# Reading a minibinder's interface with NADH-quinone oxidoreductase subunit C

The target is bacterial NADH-quinone oxidoreductase subunit C, a component of respiratory complex I. Its binding site spans strands, helices and loops, mixing hydrophobic and charged side chains.

Target sequence: MTPEQLEQKLRERFDDAIVATRVGLNGLEVSIAPQRLVEVCRFLRDEPDLDFNFLRCLSAVDWLKDGEFEVVYHLFSFRHRHELVIKVRVPRHDPRVPSVASVWRTANWHEREAYDLMGIVFEGHPDLRRLFMPEGWVGHPLRKDYVHDIERFDDEYAEKIRRGEIR

Starting minibinder, 74 residues: GEREKILKEAEEIEKKLRRLVNLYLETGDEEYKEEIRRIYRKALFKYYAIFKDDPNLYILFDPELRELIYQILD

Predicted complex (target, then binder):
Amino acid sequence: MTPEQLEQKLRERFDDAIVATRVGLNGLEVSIAPQRLVEVCRFLRDEPDLDFNFLRCLSAVDWLKDGEFEVVYHLFSFRHRHELVIKVRVPRHDPRVPSVASVWRTANWHEREAYDLMGIVFEGHPDLRRLFMPEGWVGHPLRKDYVHDIERFDDEYAEKIRRGEIR
Amino acid sequence: GEREKILKEAEEIEKKLRRLVNLYLETGDEEYKEEIRRIYRKALFKYYAIFKDDPNLYILFDPELRELIYQILD
């Protein structure tokens, strides 16, 4: 399907769930009301002419100035060779997103990564716990307002923060 | 340009990670698991800091390798 066909297909059923659309570098991008995320994802996976069976990537964006986090889902269909980006925004002070681990098994690990590093809580996740940071770590180190202990990171990332190259 | 340099660096990190994953799967040596964790965490911080407002560039590693790493680190 083309981006136009994908948007039409989604709007036929989920027009009231769509906040915004645009065409970007990776094709169609669709912003969804968070409470509708799981049902939209199941539709995208299960419809034969959509068949989005592969969650390529789950990314989190810290929109500190807006007081929001954004979760970005890069979807792909091996059968149809088409792609789709799904986005949700949630309040930074109450960052809860429905888990899609019931839709794609790999979302289990992606959601733990975003939880560990950014602090987004994926509601309904079967075992939401840190994946990369050491036991007992306080805070979420990829948040733009996180204060880094340079000695604990000992890497290029900490140096960039000191130089002001990272917001 | 800068994007091409970053992608080249990511390719070299990916090769190192794949070698370590194979060594861990062959030997069960927990030292390889901890080295995988350290390298992968550093790569995430480095590239996330560079691409923080562009999540499309966050897809730097082979998805199959990433899945294996997630399973190993659990």

All structures and binding effects here are computed, not measured. Target residues are identified as such, and the rest belong to the binder.

## 1. Y70T

What does Y70T, in the binder's third helix, do? The modelled interaction gets weaker than in the starting design. Tyr70 lies against target Trp109, His110, Leu131 and Phe132 and hydrogen-bonds to target Glu113. Threonine is probably too short to reach them, though the candidate has no reliable pose to confirm this.

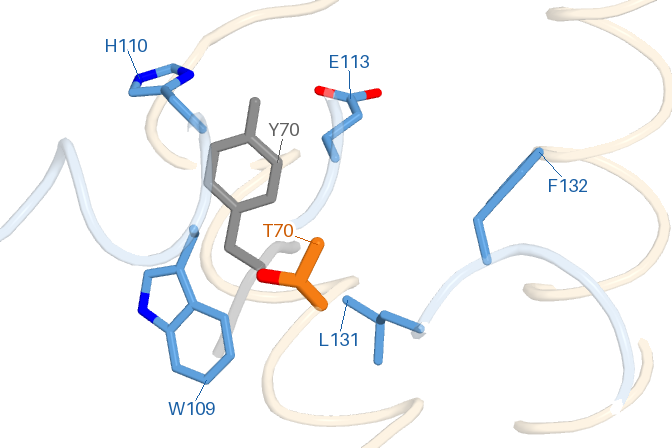
Y70T, with the old side chain gray, the new one orange, and target Trp109, His110, Glu113 and Phe132 blue. Throughout, dashed lines are the polar contacts of just the one model drawn; some don't hold up in repeat predictions, and the text doesn't count them.

## 2. F45A+R66K

How does F45A+R66K, spanning the second and third helices, fare? It weakens the modelled interaction. Phe45 rests on target Met133, Pro141, Leu142 and Tyr157, while Arg66 only grazes the target. Losing the ring seems the likelier cause, but the substitutions come together and the new placement is uncertain.

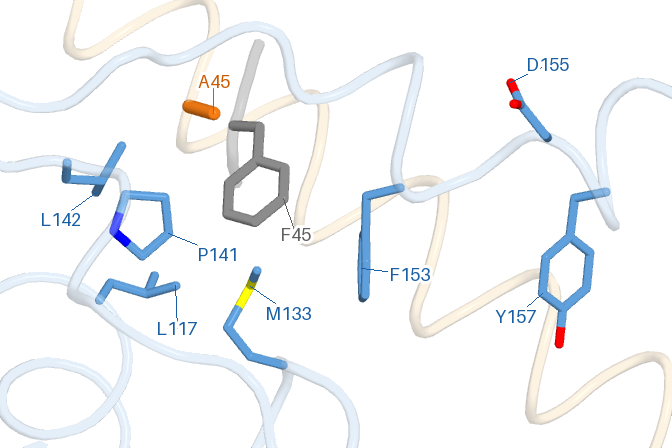
F45A beside target Met133, Pro141, Leu142 and Tyr157.

## 3. L73E

What if L73E adds a charge to the third helix? The modelled interaction stays about the same, so leucine remains. Leu73 touches target Phe132, whereas glutamate touches target Leu131. Arg41 gains packing against target Phe132 as Arg37 loses a hydrogen bond to the target backbone, perhaps an even trade.

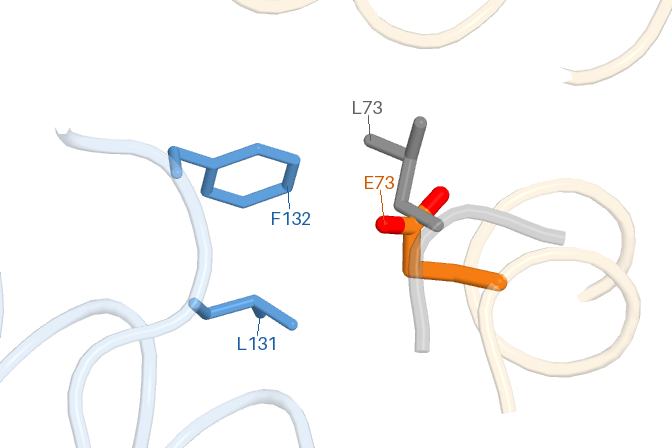
L73E beside target Leu131 and Phe132.

## 4. F45I+P55T+Y70Q

Does F45I+P55T+Y70Q help or hurt? The modelled interaction comes out weaker. Two aromatic rings disappear, along with Pro55, a loop residue that sits against target Val61 and Val72. The binder cannot be placed reliably, and no single substitution can be blamed.

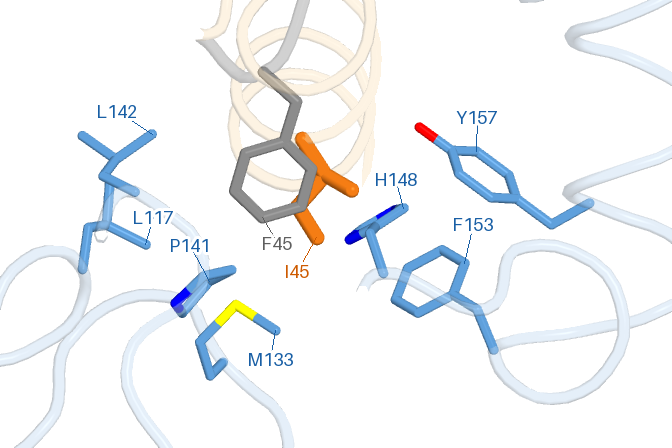
F45I near target Met133, Pro141 and Leu142.

## 5. F45Y+D74E

What comes of F45Y+D74E? The result is a weaker modelled interaction. Tyrosine brings a hydroxyl to a largely hydrophobic patch. Glutamate lengthens the terminal Asp74, which forms salt bridges with target Arg112 and Arg129. Either could spoil a close fit, and no dependable pose shows which.

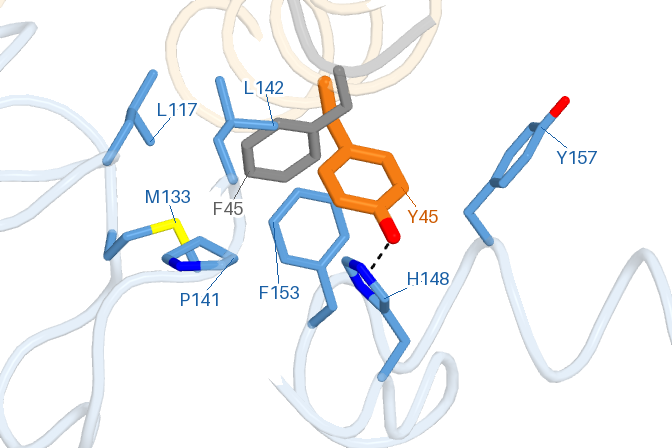
F45Y near target Leu117, Met133, Pro141 and Leu142.

## 6. Y70L

Where does Y70L lead? The modelled interaction weakens. Leucine is hydrophobic but offers neither a ring for target Trp109 and Phe132 nor a hydroxyl for target Glu113. The pose is uncertain, but hydrophobicity alone appears insufficient here.

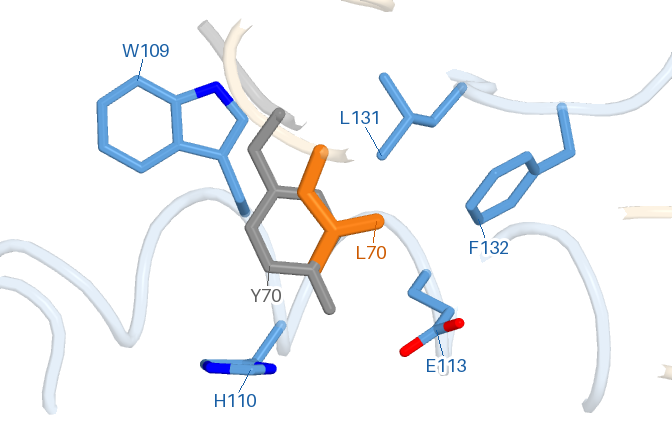
Y70L among target Trp109, His110, Glu113 and Phe132.

## 7. Y40K+Y70I+Q71Y

And Y40K+Y70I+Q71Y? This candidate's modelled interaction is weaker. Tyr40, in the second helix, and Tyr70 both lean on target Phe132, while Gln71 just brushes target Trp109. A new ring at position 71 apparently cannot make up for the two removed, although the new contacts are unresolved.

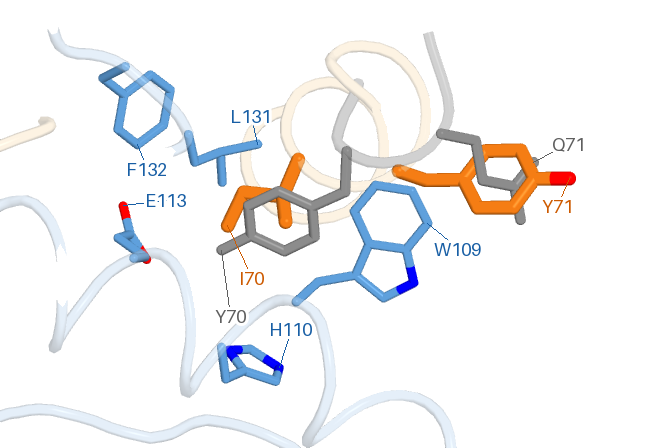
Y70I+Q71Y near target Trp109, His110 and Phe132.

## 8. Y48H+E67L

What happens with Y48H+E67L, in the second and third helices? The modelled interaction gets stronger, and this becomes the best design so far. Tyr48 lies against target Met118 and Leu142; histidine keeps the latter contact and hydrogen-bonds to that residue's backbone. Leu67 meets target Thr106 as glutamate does, but without a charge, and Asp74 gains a hydrogen bond to target Trp109. Either substitution could be responsible.

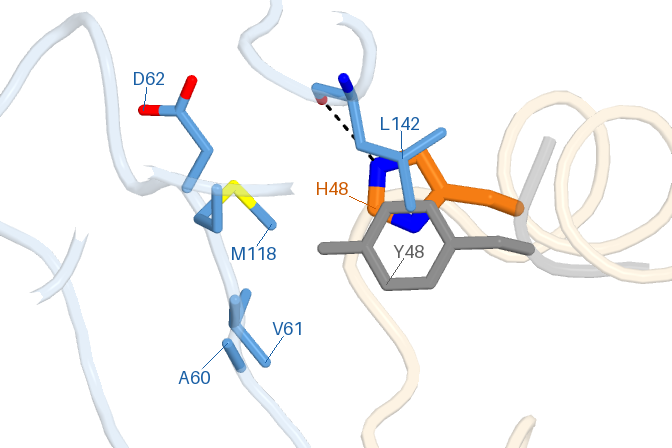
Y48H beside target Ala60, Met118 and Leu142.

## 9. K52Q

Does K52Q, late in the second helix, make a difference? The modelled interaction is essentially unchanged, and lysine stays. Lys52 only skims target Val61 and Lys144. Glutamine settles against target Lys144, and Tyr70 gains a hydrogen bond to target His110, but these contacts bring no evident benefit.

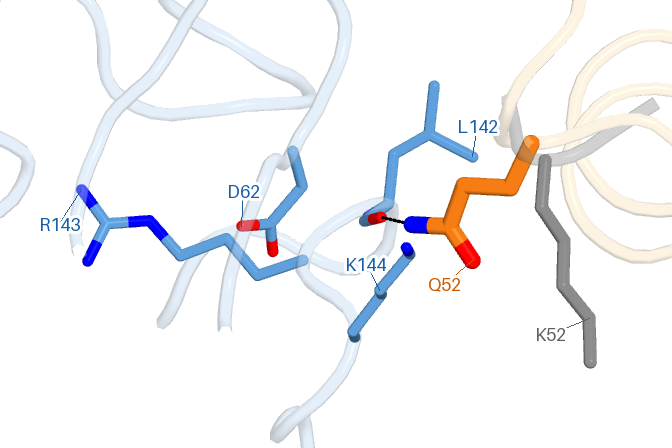
K52Q near target Asp62 and Lys144.

## 10. R41K+P55V

What should we expect from R41K+P55V? It makes the modelled interaction weaker. Arg41, in the second helix, hydrogen-bonds to the backbone of target Phe132 and touches target Met133; lysine hardly reaches either. Pro55 contacts target Ser59, Val61 and Val72, whereas valine finds no lasting partner. Both losses plausibly contribute.

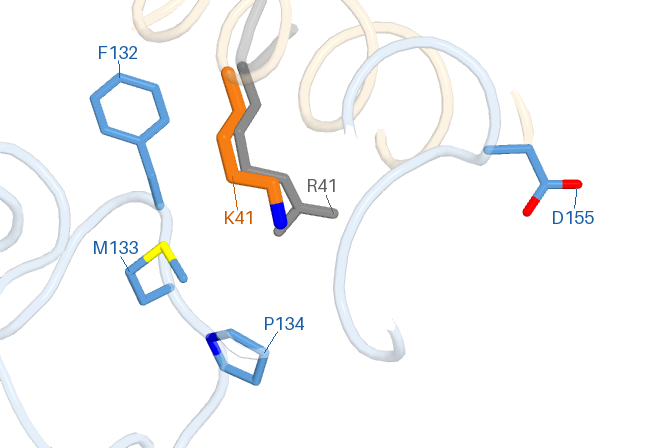
R41K beside target Phe132 and Met133.

## 11. Q71T+L73M

How about Q71T+L73M, both in the third helix? The modelled interaction holds about level, and neither is kept. Threonine preserves glutamine's contact with target Trp109, and methionine reaches target Leu131 as well as Phe132. Other contacts appear while Leu44 loses target Phe132, so a busier interface need not be a better one.

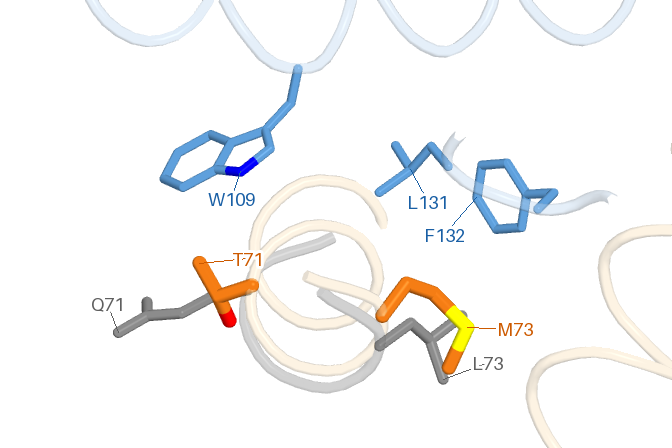
Q71T+L73M beside target Trp109, Leu131 and Phe132.

## 12. R41G+F45L+Y70F

What follows from R41G+F45L+Y70F? The modelled interaction gets much weaker. Glycine removes the side chain that bonds to the backbone of target Phe132, leucine replaces the ring against target Pro141 and Leu142, and phenylalanine lacks the hydroxyl for target Glu113. These losses may compound, but no trustworthy pose emerges and their shares are unknown.

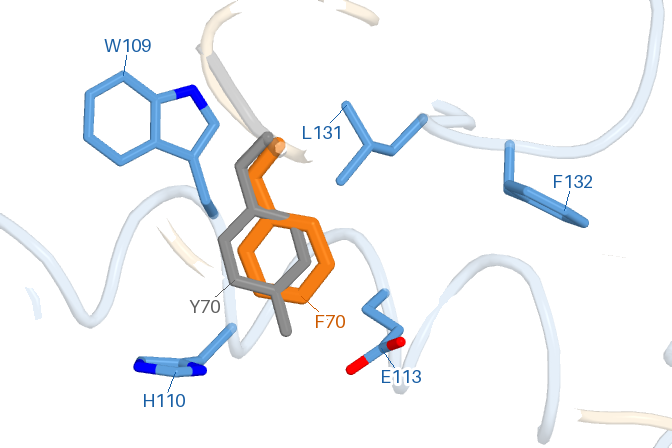
Y70F among target Trp109, His110, Glu113 and Phe132.

## 13. H48Y+N56E

Which way does H48Y+N56E move things? The modelled interaction scarcely changes, so His48 and Asn56 remain. Tyrosine still touches target Leu142 but loses the backbone hydrogen bond. In the loop, Glu56 trades a hydrogen bond to target Asn26 for a salt bridge with target Arg22 and contacts with target Leu25, while approaching the like charge of target Glu29. Gains and costs may cancel.

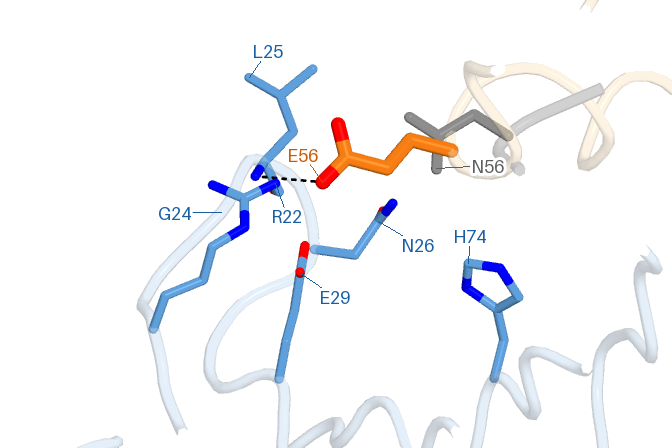
N56E near target Arg22, Leu25, Asn26 and Glu29.

## 14. R41M+L57P+Y58N

What is the effect of R41M+L57P+Y58N? A stronger modelled interaction results, and all three carry forward. Met41 lies against target Phe132 instead of bonding to its backbone. In the loop, Leu57 has no steady partner, but Pro57 touches target Ser59 and Val61, its backbone hydrogen-bonding to the serine. Asn58 largely gives up tyrosine's packing against target Cys57 and Ser59. Proline may stiffen the loop usefully, but the pose shifts and the credit cannot be divided.

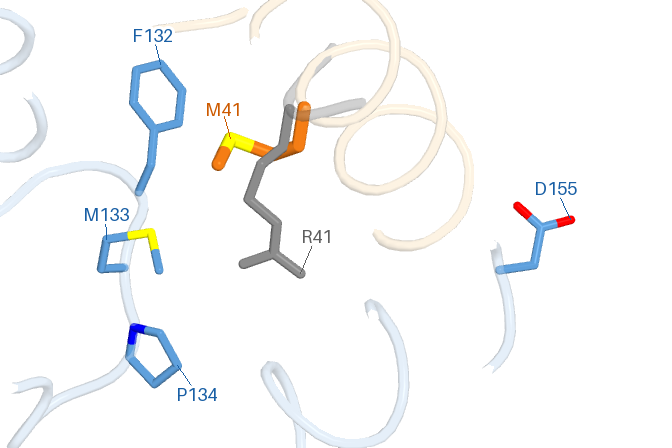
R41M beside target Phe132 and Met133.

## 15. R37K+N58A

How does R37K+N58A compare? The modelled interaction is weaker than in the best design so far. Lys37, in the second helix, packs against and hydrogen-bonds to target Phe132, which arginine only grazes. Ala58 loses asparagine's light contacts, while Pro55 loses target Trp63 and Lys87, and Asn56 loses target Glu29. The loop's losses may outweigh the helix's gain.

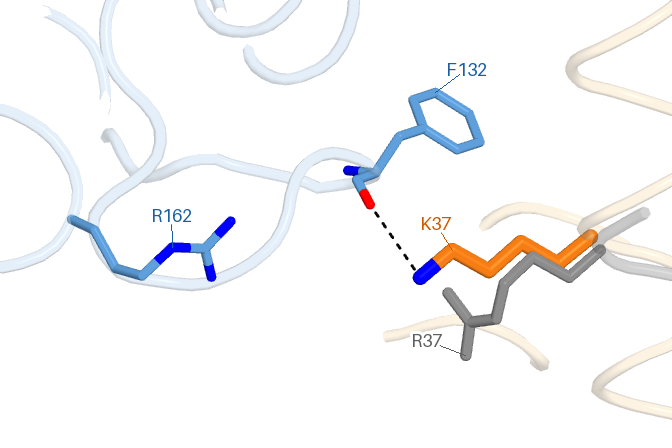
R37K near target Phe132 and Arg162.

## 16. K52Y

What does K52Y bring? It strengthens the modelled interaction and is kept. Lys52 sits against target Lys144, another positive residue; in a shifted pose, tyrosine lies on target Cys57 and Ser59. Met41 gains target Leu117, and His48 gains target Met118 while moving its hydrogen bond from the backbone of target Leu142 to that of target Ala60. Pro55 loses target Trp63 and Lys87. Since glutamine removes the same charge without benefit in an earlier design, ring packing and the new pose seem the better explanation.

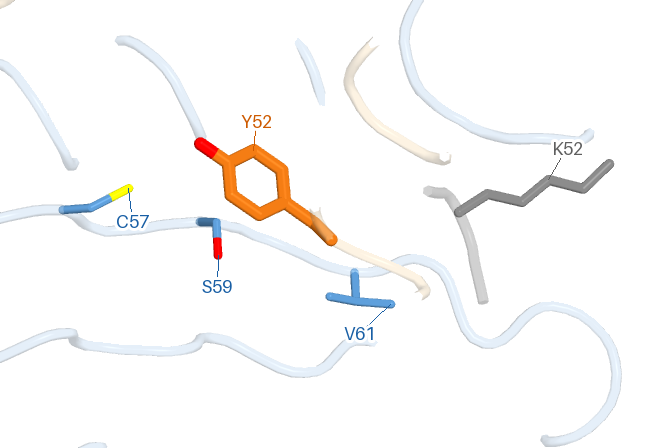
K52Y near target Cys57, Ser59 and Val61, with the old binder laid onto the new pose.

## What this target wants

The best design overall is candidate 16, carrying R41M+Y48H+K52Y+L57P+Y58N+E67L. Its modelled interaction is much stronger than the starting design's, and its interface is confidently predicted.

Final sequence: GEREKILKEAEEIEKKLRRLVNLYLETGDEEYKEEIRRIYMKALFKYHAIFYDDPNPNILFDPELRLLIYQILD

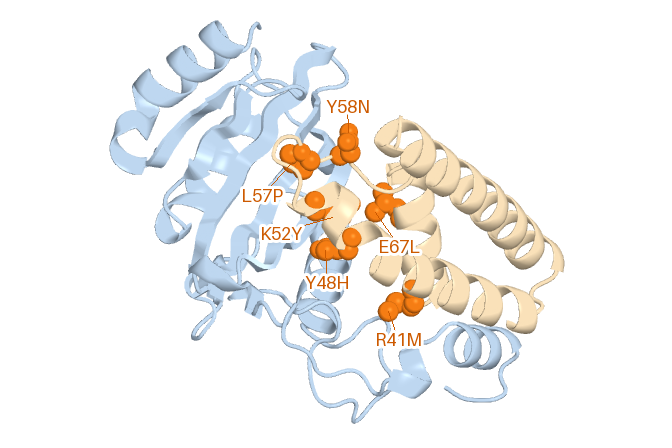
The final complex, with the target pale blue, the binder pale orange and the substituted side chains as orange spheres.

The predictions favor tyrosine at binder position 70, with its ring among target Trp109, His110 and Phe132 and a hydrogen bond to target Glu113. They also favor keeping Phe45 against target Pro141 and Leu142, and Asp74 beside target Arg112 and Arg129, although neither is ever changed alone. Tyr40, Met41 and the more tolerant Leu73 help surround target Phe132.

On the target's strands, the clearest predicted gain comes from the aromatic Tyr52. A hydrogen-bonding His48 with a hydrophobic Leu67 is favored as a pair, and Met41, Pro57 and Asn58 as a group. The predictions argue against small or aliphatic residues at position 70, against combinations that replace Phe45 or Pro55, and against gaining a helix contact at the expense of the loop.